Side-chain variants of a nanobody designed against a uracil-DNA glycosylase-like protein

The starting design was a 123-residue nanobody (VHH) that sat against loops and helices of a bacterial uracil-DNA glycosylase-like domain-containing protein, mainly through its CDR2 and CDR3 loops. All structures and binding effects described here were computed, not measured.

Target sequence: MDAAGLLRQVRACRLCADSLPHGPRPVLQWHPDARILIAGQAPGRRVHASGLPFDDPSGERLRDWLGVDKTVFYDETRIAILPMAFCYPGTGKSGDLPPPPQCAAAWRQPLLDGLPHVQLTILLGQYAQRYHLPGRYPRLTEAVERWREHWPALLPLPHPSPRNQLWFRRHPWFEAELLPALRQRVAQALRG

Starting design: EVQLVESGGRLVRTGGSLRLSCAASGFTDSTYAMGWFRQAPGKEREVVAAINRSGDFHTHASFVKGRFTISRDNAKNTVYLQMNSLKPEDTAVYYCAARGNLYLPGINWFDYWGQGTQVTVSS

Predicted starting complex, target first:
């Protein structure tokens, strides 16, 4: 099975159909030429409706962090976007429900095997961190504080949600030190 | 210790075919994701094809355009690259590589590399 065949199977996936309140609609961006991987959490309600990854305020902040516009961000030959779950899991009392683990169990390994050109992997939030850095850090904040340990190939980040504003006020080094380095690294990875 | 040994590189005419082999040894686990890479003189190393651990999924670089096929025989711990319709721009050293890290993609996580085999395509 080639890359196009795998992507067709992923986009036709119905593994969670019985538990998804709004039905399956996988949202991802993936192409073998991609040089950057963004490992997200799961589509929210707005992304589920539009079918476009990070078509929301978190996406506007993320693009600002990366120093890229929408043209570059949505170029699948340059940037892959793989949430831990590709379908909107629904909303609970405290926000969106966690990504179902079945999605990563079914699809994540073949999709990662198909990204041999990636030079920078960005982990957004605790679920991506748990999968891609299993057992390495007890908390998301500690992984982000120690971002230099995997630099320049891997970068754990907090989720770019507007709901995290207090975290950013408490960690001014994020904007002062990490973001300028990240923007430079993104430009470098995309050149080649 | 893990070792990857490429073979089958040689001089071939434009339009010809060639099959490269990569014999893997020293694995404690016989199933690694594998890839073929190439480096032409004066150019950076680039991926040609990759195959997952079971061999049921593969991808090829867009410049291959259907001319090359990666495959594997896990019983022999061997990965192949069938190269058809060869062109002079395919001239390069071809490297076999294995990805030891299950959680991270890309060239920085191919931990094991062969020494390479030369493919030369004459006009």

Numbering is sequential along each chain, not by an antibody scheme. In CDR2, Phe57 lay among target Asp2, Ala3, Leu6, Trp30 and Gly114, flanked by backbone hydrogen bonds to target Met1. In CDR3, Arg99 formed a salt bridge with target Asp113, residues 103 to 105 supplied largely nonpolar packing, and Gly106 and Ile107 paired with the backbone of a target loop. Each round was made from, and ranked against, the best design so far, called the baseline.

Round 1. The swaps p.His58Gln in CDR2 and p.Leu104Ser in CDR3 underperformed in silico. His58 had bonded to target Met1 through its backbone, which glutamine could also do, whereas serine would lack the nonpolar bulk that Leu104 set against target Thr121, His132 and Leu154. The variant could not be placed reliably, so this explanation remained an inference, and neither swap was kept.

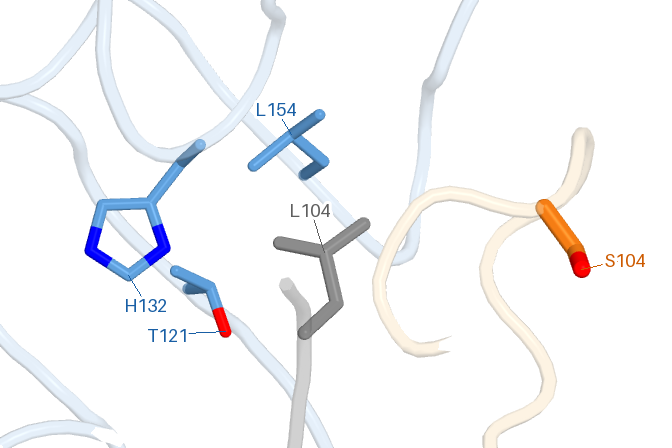
The p.Leu104Ser swap is overlaid on the earlier pose, with the old side chain gray, the new one orange, and target Thr121, His132 and Leu154 blue. The close-ups each come from a single predicted structure, whose polar contacts are dashed; only those that persist from model to model count as bonds in the text.

Round 2. On its own, p.Asn52Tyr in CDR2 gave a predicted loss and was dropped. Asn52 had rested against Asp113 on a target helix. No dependable pose emerged, but the much larger ring may have crowded the site where that aspartate met binder Arg99.

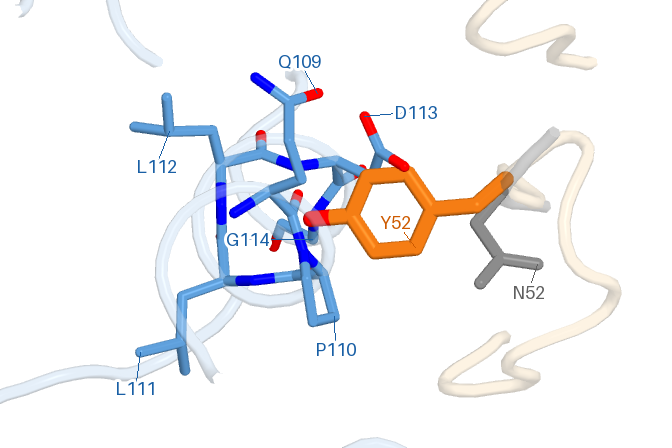
Superimposed on the earlier pose, p.Asn52Tyr is shown beside target residues Gln109 to Gly114.

Round 3. With p.Phe57Trp and p.Thr59Leu in CDR2, the modelled interaction got weaker, and the baseline stood. Phe57 had occupied the patch around target Leu6 and Trp30, while Thr59 touched target Pro32. Both replacements were bulkier and may have overfilled this surface, although their positions were uncertain.

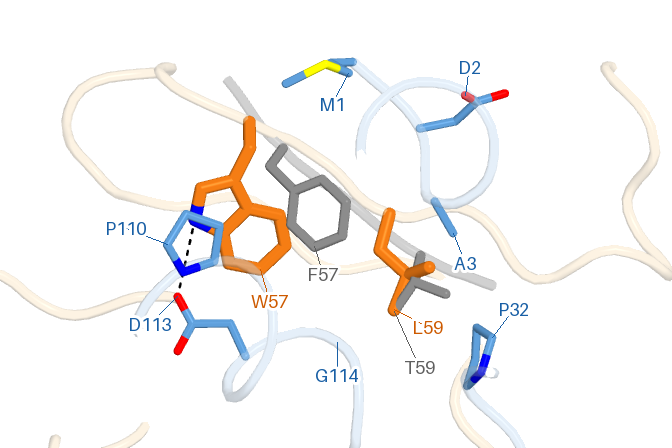
The p.Phe57Trp and p.Thr59Leu swaps appear with target residues including Met1, Ala3, Pro32 and Gly114.

Round 4. The p.Asn52Ile variant was less likely to bind, by the model, and was set aside. It put a branched hydrocarbon where a small amide had met charged target Asp113, and yielded no trustworthy pose. Together with the tyrosine result, this suggested that the position suited a compact, polar side chain.

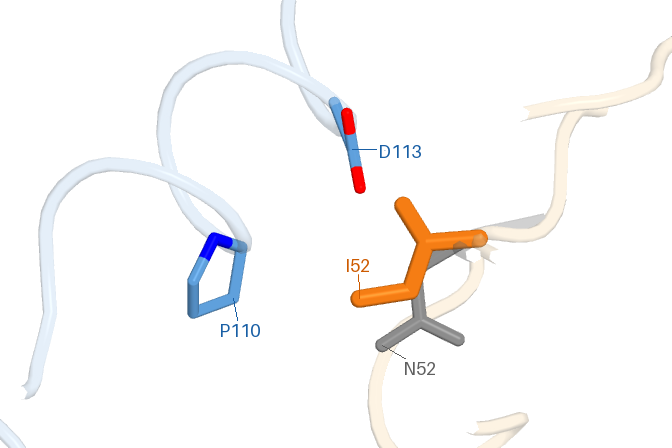
Target Pro110 and Asp113 are drawn with p.Asn52Ile, overlaid on the earlier pose.

Round 5. Combining p.Arg53Tyr and p.Phe57Leu in CDR2 produced a predicted loss, so neither was retained. Arg53 had only grazed target Asp113, but its charge may have complemented that acid. Leucine would preserve hydrophobicity near target Leu6 and Trp30 while giving up the flat aromatic face. The new contacts could not be established.

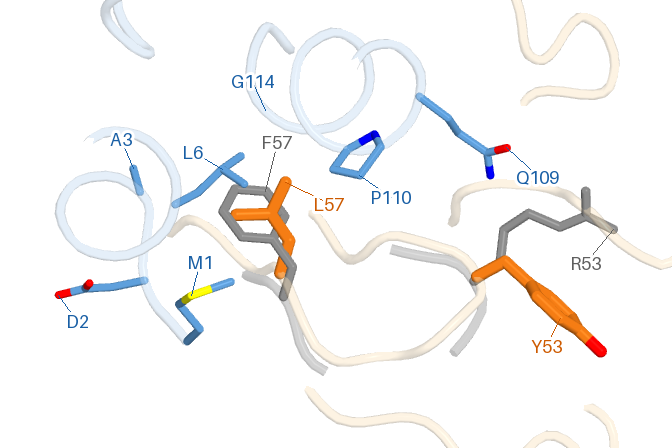
The p.Phe57Leu and p.Arg53Tyr swaps are shown with target residues including Ala3, Leu6, Gln109 and Pro110.

Round 6. The CDR2 pair p.Ala50Tyr and p.Asp56Tyr underperformed the baseline in silico and was discarded. Ala50 had lain just within reach of target Asp113 and Pro116, perhaps leaving too little room for a ring. Asp56 had bonded to target Met1 through the main chain, so its side chain's role was less clear, and the variant's placement was unresolved.

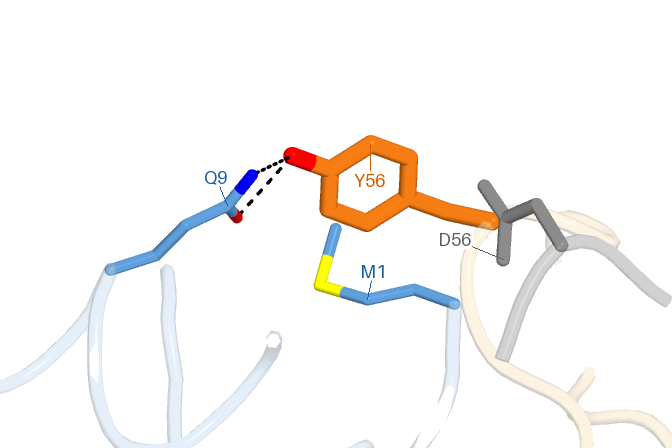
A close-up shows p.Asp56Tyr with target Met1 and Gln9.

Round 7. The modelled interaction weakened with p.Ala50Leu in CDR2 and p.Phe110Asn in CDR3, leaving the baseline unchanged. Leucine may have been too large beside target Asp113 and Pro116. Phe110 had made no lasting target contact, but its ring could have supported the CDR3 fold. Without a reliable pose, neither idea could be confirmed.

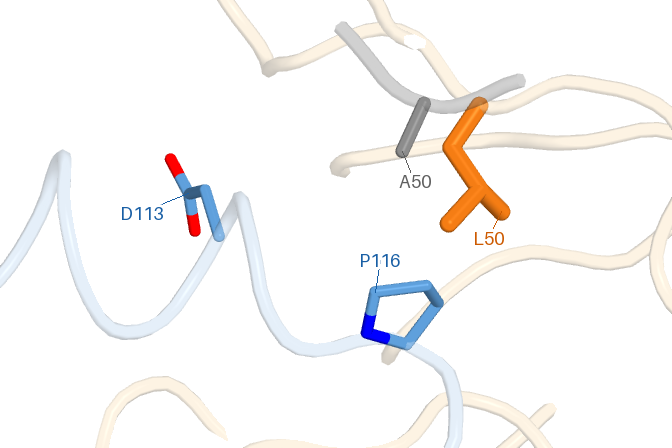
The p.Ala50Leu swap is drawn beside target Asp113 and Pro116.

Round 8. Introducing p.Phe57Pro in CDR2 and p.Leu102His in CDR3 made binding less likely, by the model, and both were dropped. Proline removed the ring facing target Leu6 and Trp30 and may have distorted the neighbouring backbone bonds to target Met1. Whether His102 kept the backbone bond from Leu102 to target Gln109 could not be determined.

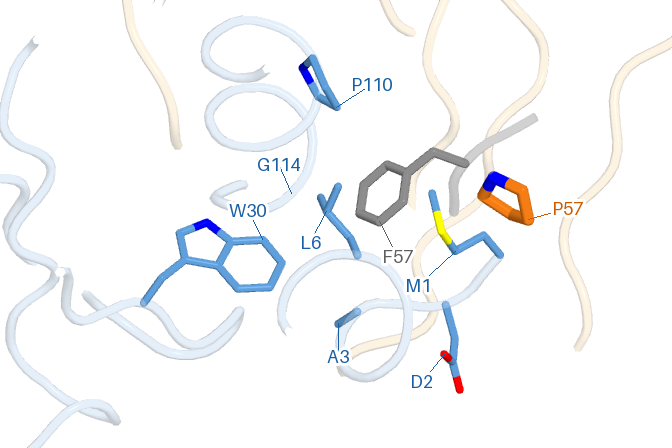
Laid onto the earlier pose, p.Phe57Pro appears among target residues including Met1, Ala3, Leu6 and Trp30.

Round 9. The CDR2 swaps p.Ala50Ser and p.Arg53Lys brought a predicted loss and were not kept. Both original residues had brushed target Asp113, and Ala50 also target Pro116. Serine added only a hydroxyl and lysine kept the positive charge, so these faint contacts did not explain the result, and the variant had no well-defined pose.

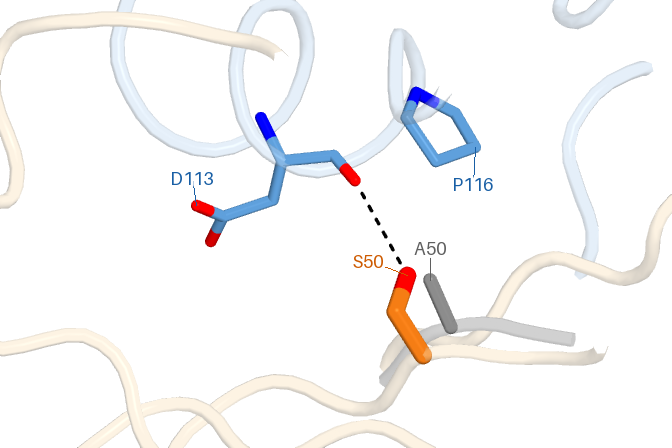
Target Asp113 and Pro116 are shown with p.Ala50Ser.

Round 10. The single CDR3 swap p.Gly106Met underperformed in silico and was rejected. Gly106 had hydrogen-bonded to target Leu115, backbone to backbone. Glycine allows close approach and unusual backbone angles, either of which methionine may have prevented, though the altered loop could not be positioned with confidence.

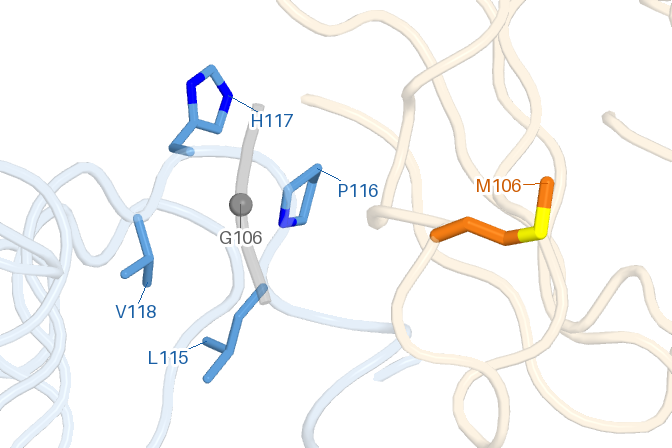
The p.Gly106Met swap is overlaid on the earlier pose beside target Leu115, Pro116, His117 and Val118.

Round 11. Together, p.Arg99Lys and p.Leu102Pro in CDR3 gave a predicted gain and became the baseline. Lys99 kept the salt bridge to target Asp113, although its packing against that residue lapsed, as did that of binder Asn52. Pro102 preserved the backbone bond to target Gln109. Proline may have stiffened the loop in a suitable shape, but no new contact explained the gain, and neither swap was tested alone.

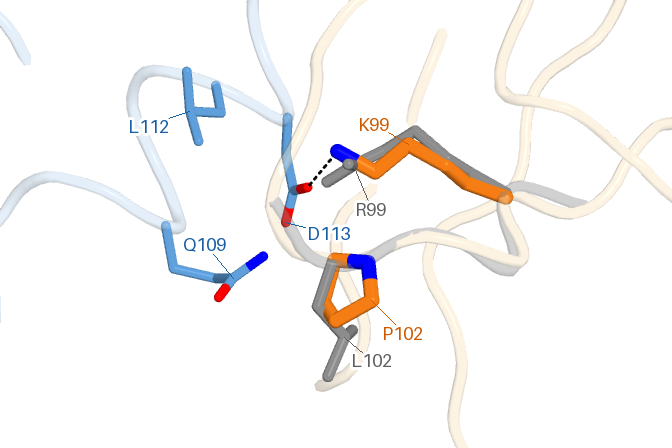
The p.Arg99Lys and p.Leu102Pro swaps appear with target Gln109, Leu112 and Asp113.

Round 12. With p.Phe57Val in CDR2 and p.Gly106Val in CDR3, the modelled interaction got much weaker, and both were discarded. Valine could probably cover little of the surface Phe57 had spanned, including target Met1, Leu6 and Trp30. At position 106, it may have disturbed backbone pairing with target Leu115, as suggested for methionine. No reliable arrangement was obtained.

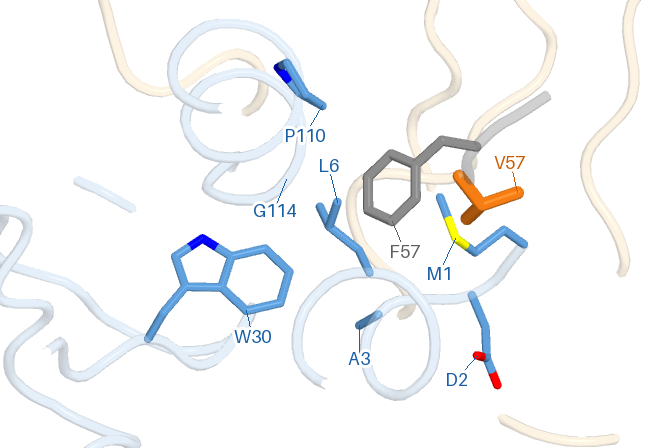
Superimposed on the earlier pose, p.Phe57Val is shown with target residues including Met1, Leu6, Trp30 and Gly114.

Round 13. The combination of p.His58Lys in CDR2 and p.Tyr103Val in CDR3 caused a large predicted loss, and the baseline held. Tyr103 had lain against target Tyr131, His132 and Pro134, with a backbone bond to His132, and valine would probably fall short of that ring-rich surface. Lys58 could also have disturbed pairing with target Met1, but the variant's contacts were uncertain.

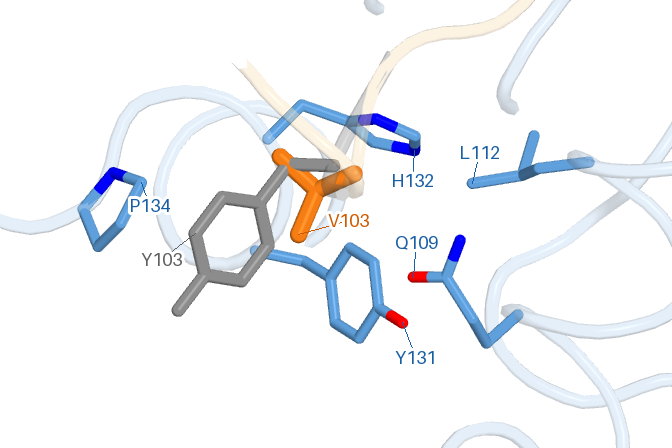
A close-up shows p.Tyr103Val with target Gln109, Leu112, Tyr131, His132 and Pro134.

Round 14. A variant carrying p.His58Thr in CDR2 and p.Asn108Gly in CDR3 was far less likely to bind, by the model, and went no further. In the baseline, Asn108 had hydrogen-bonded to the backbone of target Gln119 and touched target Ala153. Glycine removed that amide and may have loosened the loop, while threonine added branching beside the bond to target Met1. The pose was too doubtful to distinguish these effects.

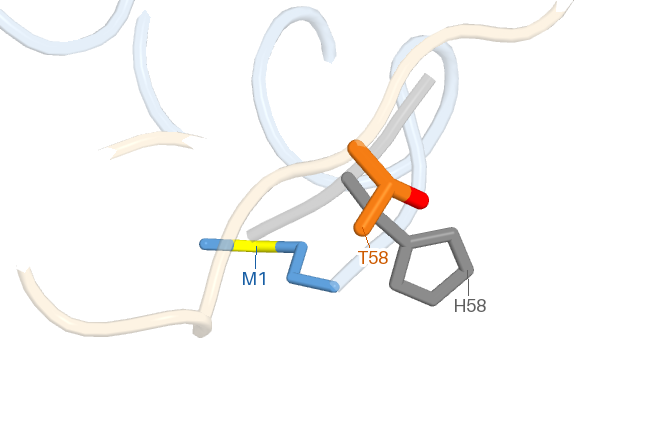
The p.His58Thr swap is drawn with target Met1.

Round 15. Alone, p.Phe110Tyr in CDR3 outperformed the baseline in silico and was carried forward. Neither ring made a persistent target contact. Elsewhere, binder Leu104 gained contact with target Thr121, while binder Phe57 lost contact with target Met1. The added hydroxyl therefore seemed to act indirectly, perhaps by adjusting CDR3 while the ring continued to support it.

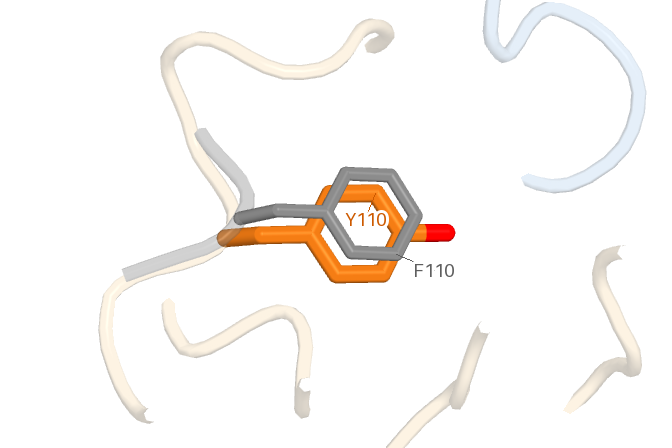
The p.Phe110Tyr swap is shown with no target residue near enough to draw.

Round 16. The modelled interaction got stronger with p.Asp29Phe in CDR1 and p.Lys99Arg in CDR3, and both entered the baseline. The restored arginine kept the salt bridge to target Asp113 without the packing that lysine had shown in the preceding baseline, and position 29 had no stable target contact before or after. Binder Phe57 picked up target Met1 and Asp113, and Asn108 regained its bond to target Gln119, while Leu104 lost target Thr121 and His132. The gain could not be assigned to either swap.

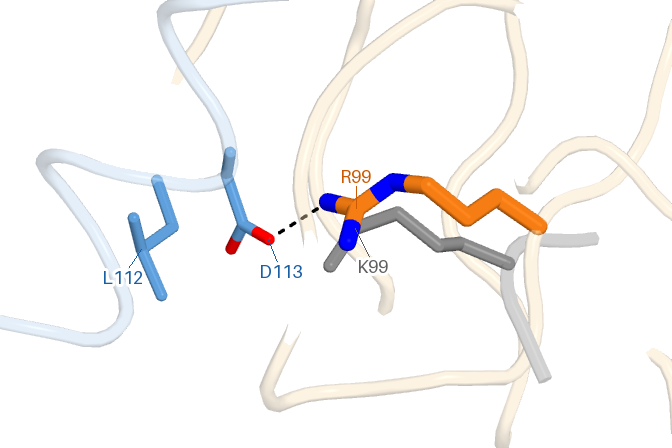
Target Leu112 and Asp113 are drawn beside p.Lys99Arg.

Round 17. The lone CDR3 swap p.Arg99Gln led to a predicted loss, so arginine stayed. Neutral glutamine gave up the salt bridge to target Asp113 and made no consistent contact in its place. Binder Phe57 also lost contact with that aspartate. Binder Arg53 formed a new salt bridge to it, but apparently did not make up for the missing charge at position 99.

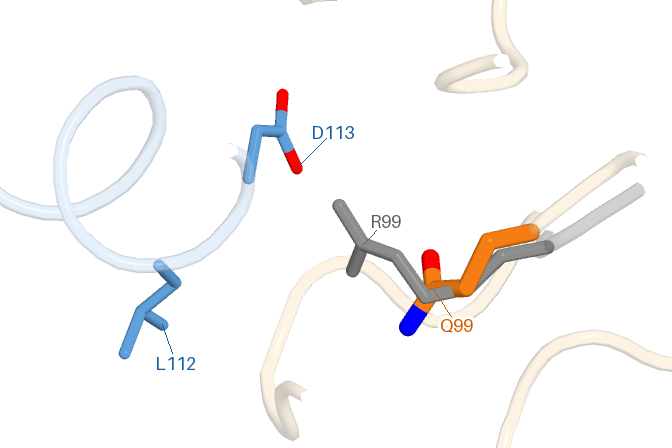
The p.Arg99Gln swap appears with target Leu112 and Asp113.

The best design overall came from round 16 and far outperformed the start in silico, with a confidently modelled interface. Its net swaps were p.Asp29Phe, p.Leu102Pro and p.Phe110Tyr.

Final design: EVQLVESGGRLVRTGGSLRLSCAASGFTFSTYAMGWFRQAPGKEREVVAAINRSGDFHTHASFVKGRFTISRDNAKNTVYLQMNSLKPEDTAVYYCAARGNPYLPGINWYDYWGQGTQVTVSS

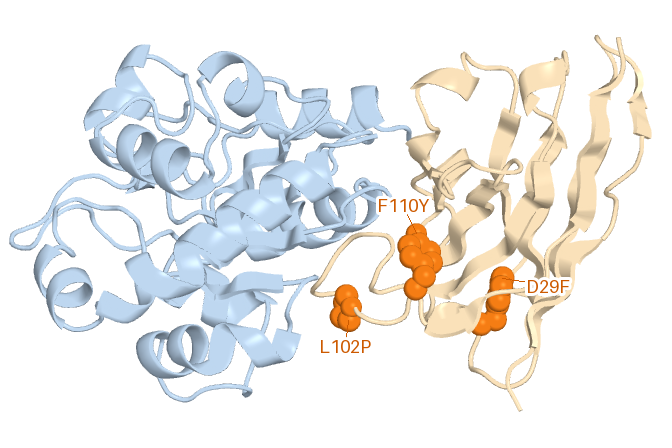
The whole final complex is shown with the target pale blue, the binder pale orange, and side chains differing from the start as orange spheres.

Against this target, the predictions favored a positive side chain at binder position 99, facing target Asp113. Single swaps also supported compact, polar Asn52 beside that acid, Gly106 where CDR3 paired with the target backbone, and tyrosine over phenylalanine at the noncontacting position 110.

Paired swaps gave less direct support for Phe57 against target Leu6 and Trp30, aromatic Tyr103 against target Tyr131 and His132, nonpolar Leu104 against target Leu154, and the Asn108 amide bonded to target Gln119. Pro102 and Phe29 each belonged to a favored pair. Binder Pro105, against target Leu37, Leu112 and Val118, and Ile107, bonded to the target backbone, also carried the interface but were never varied.

The predictions disfavored neutralizing position 99, putting bulky or hydrophobic residues at 52, and adding a side chain at 106. With the caution due to paired swaps, they also argued against enlarging Ala50, replacing Phe57 or its backbone-bonding neighbours, and trimming the side chains at 103, 104 and 108.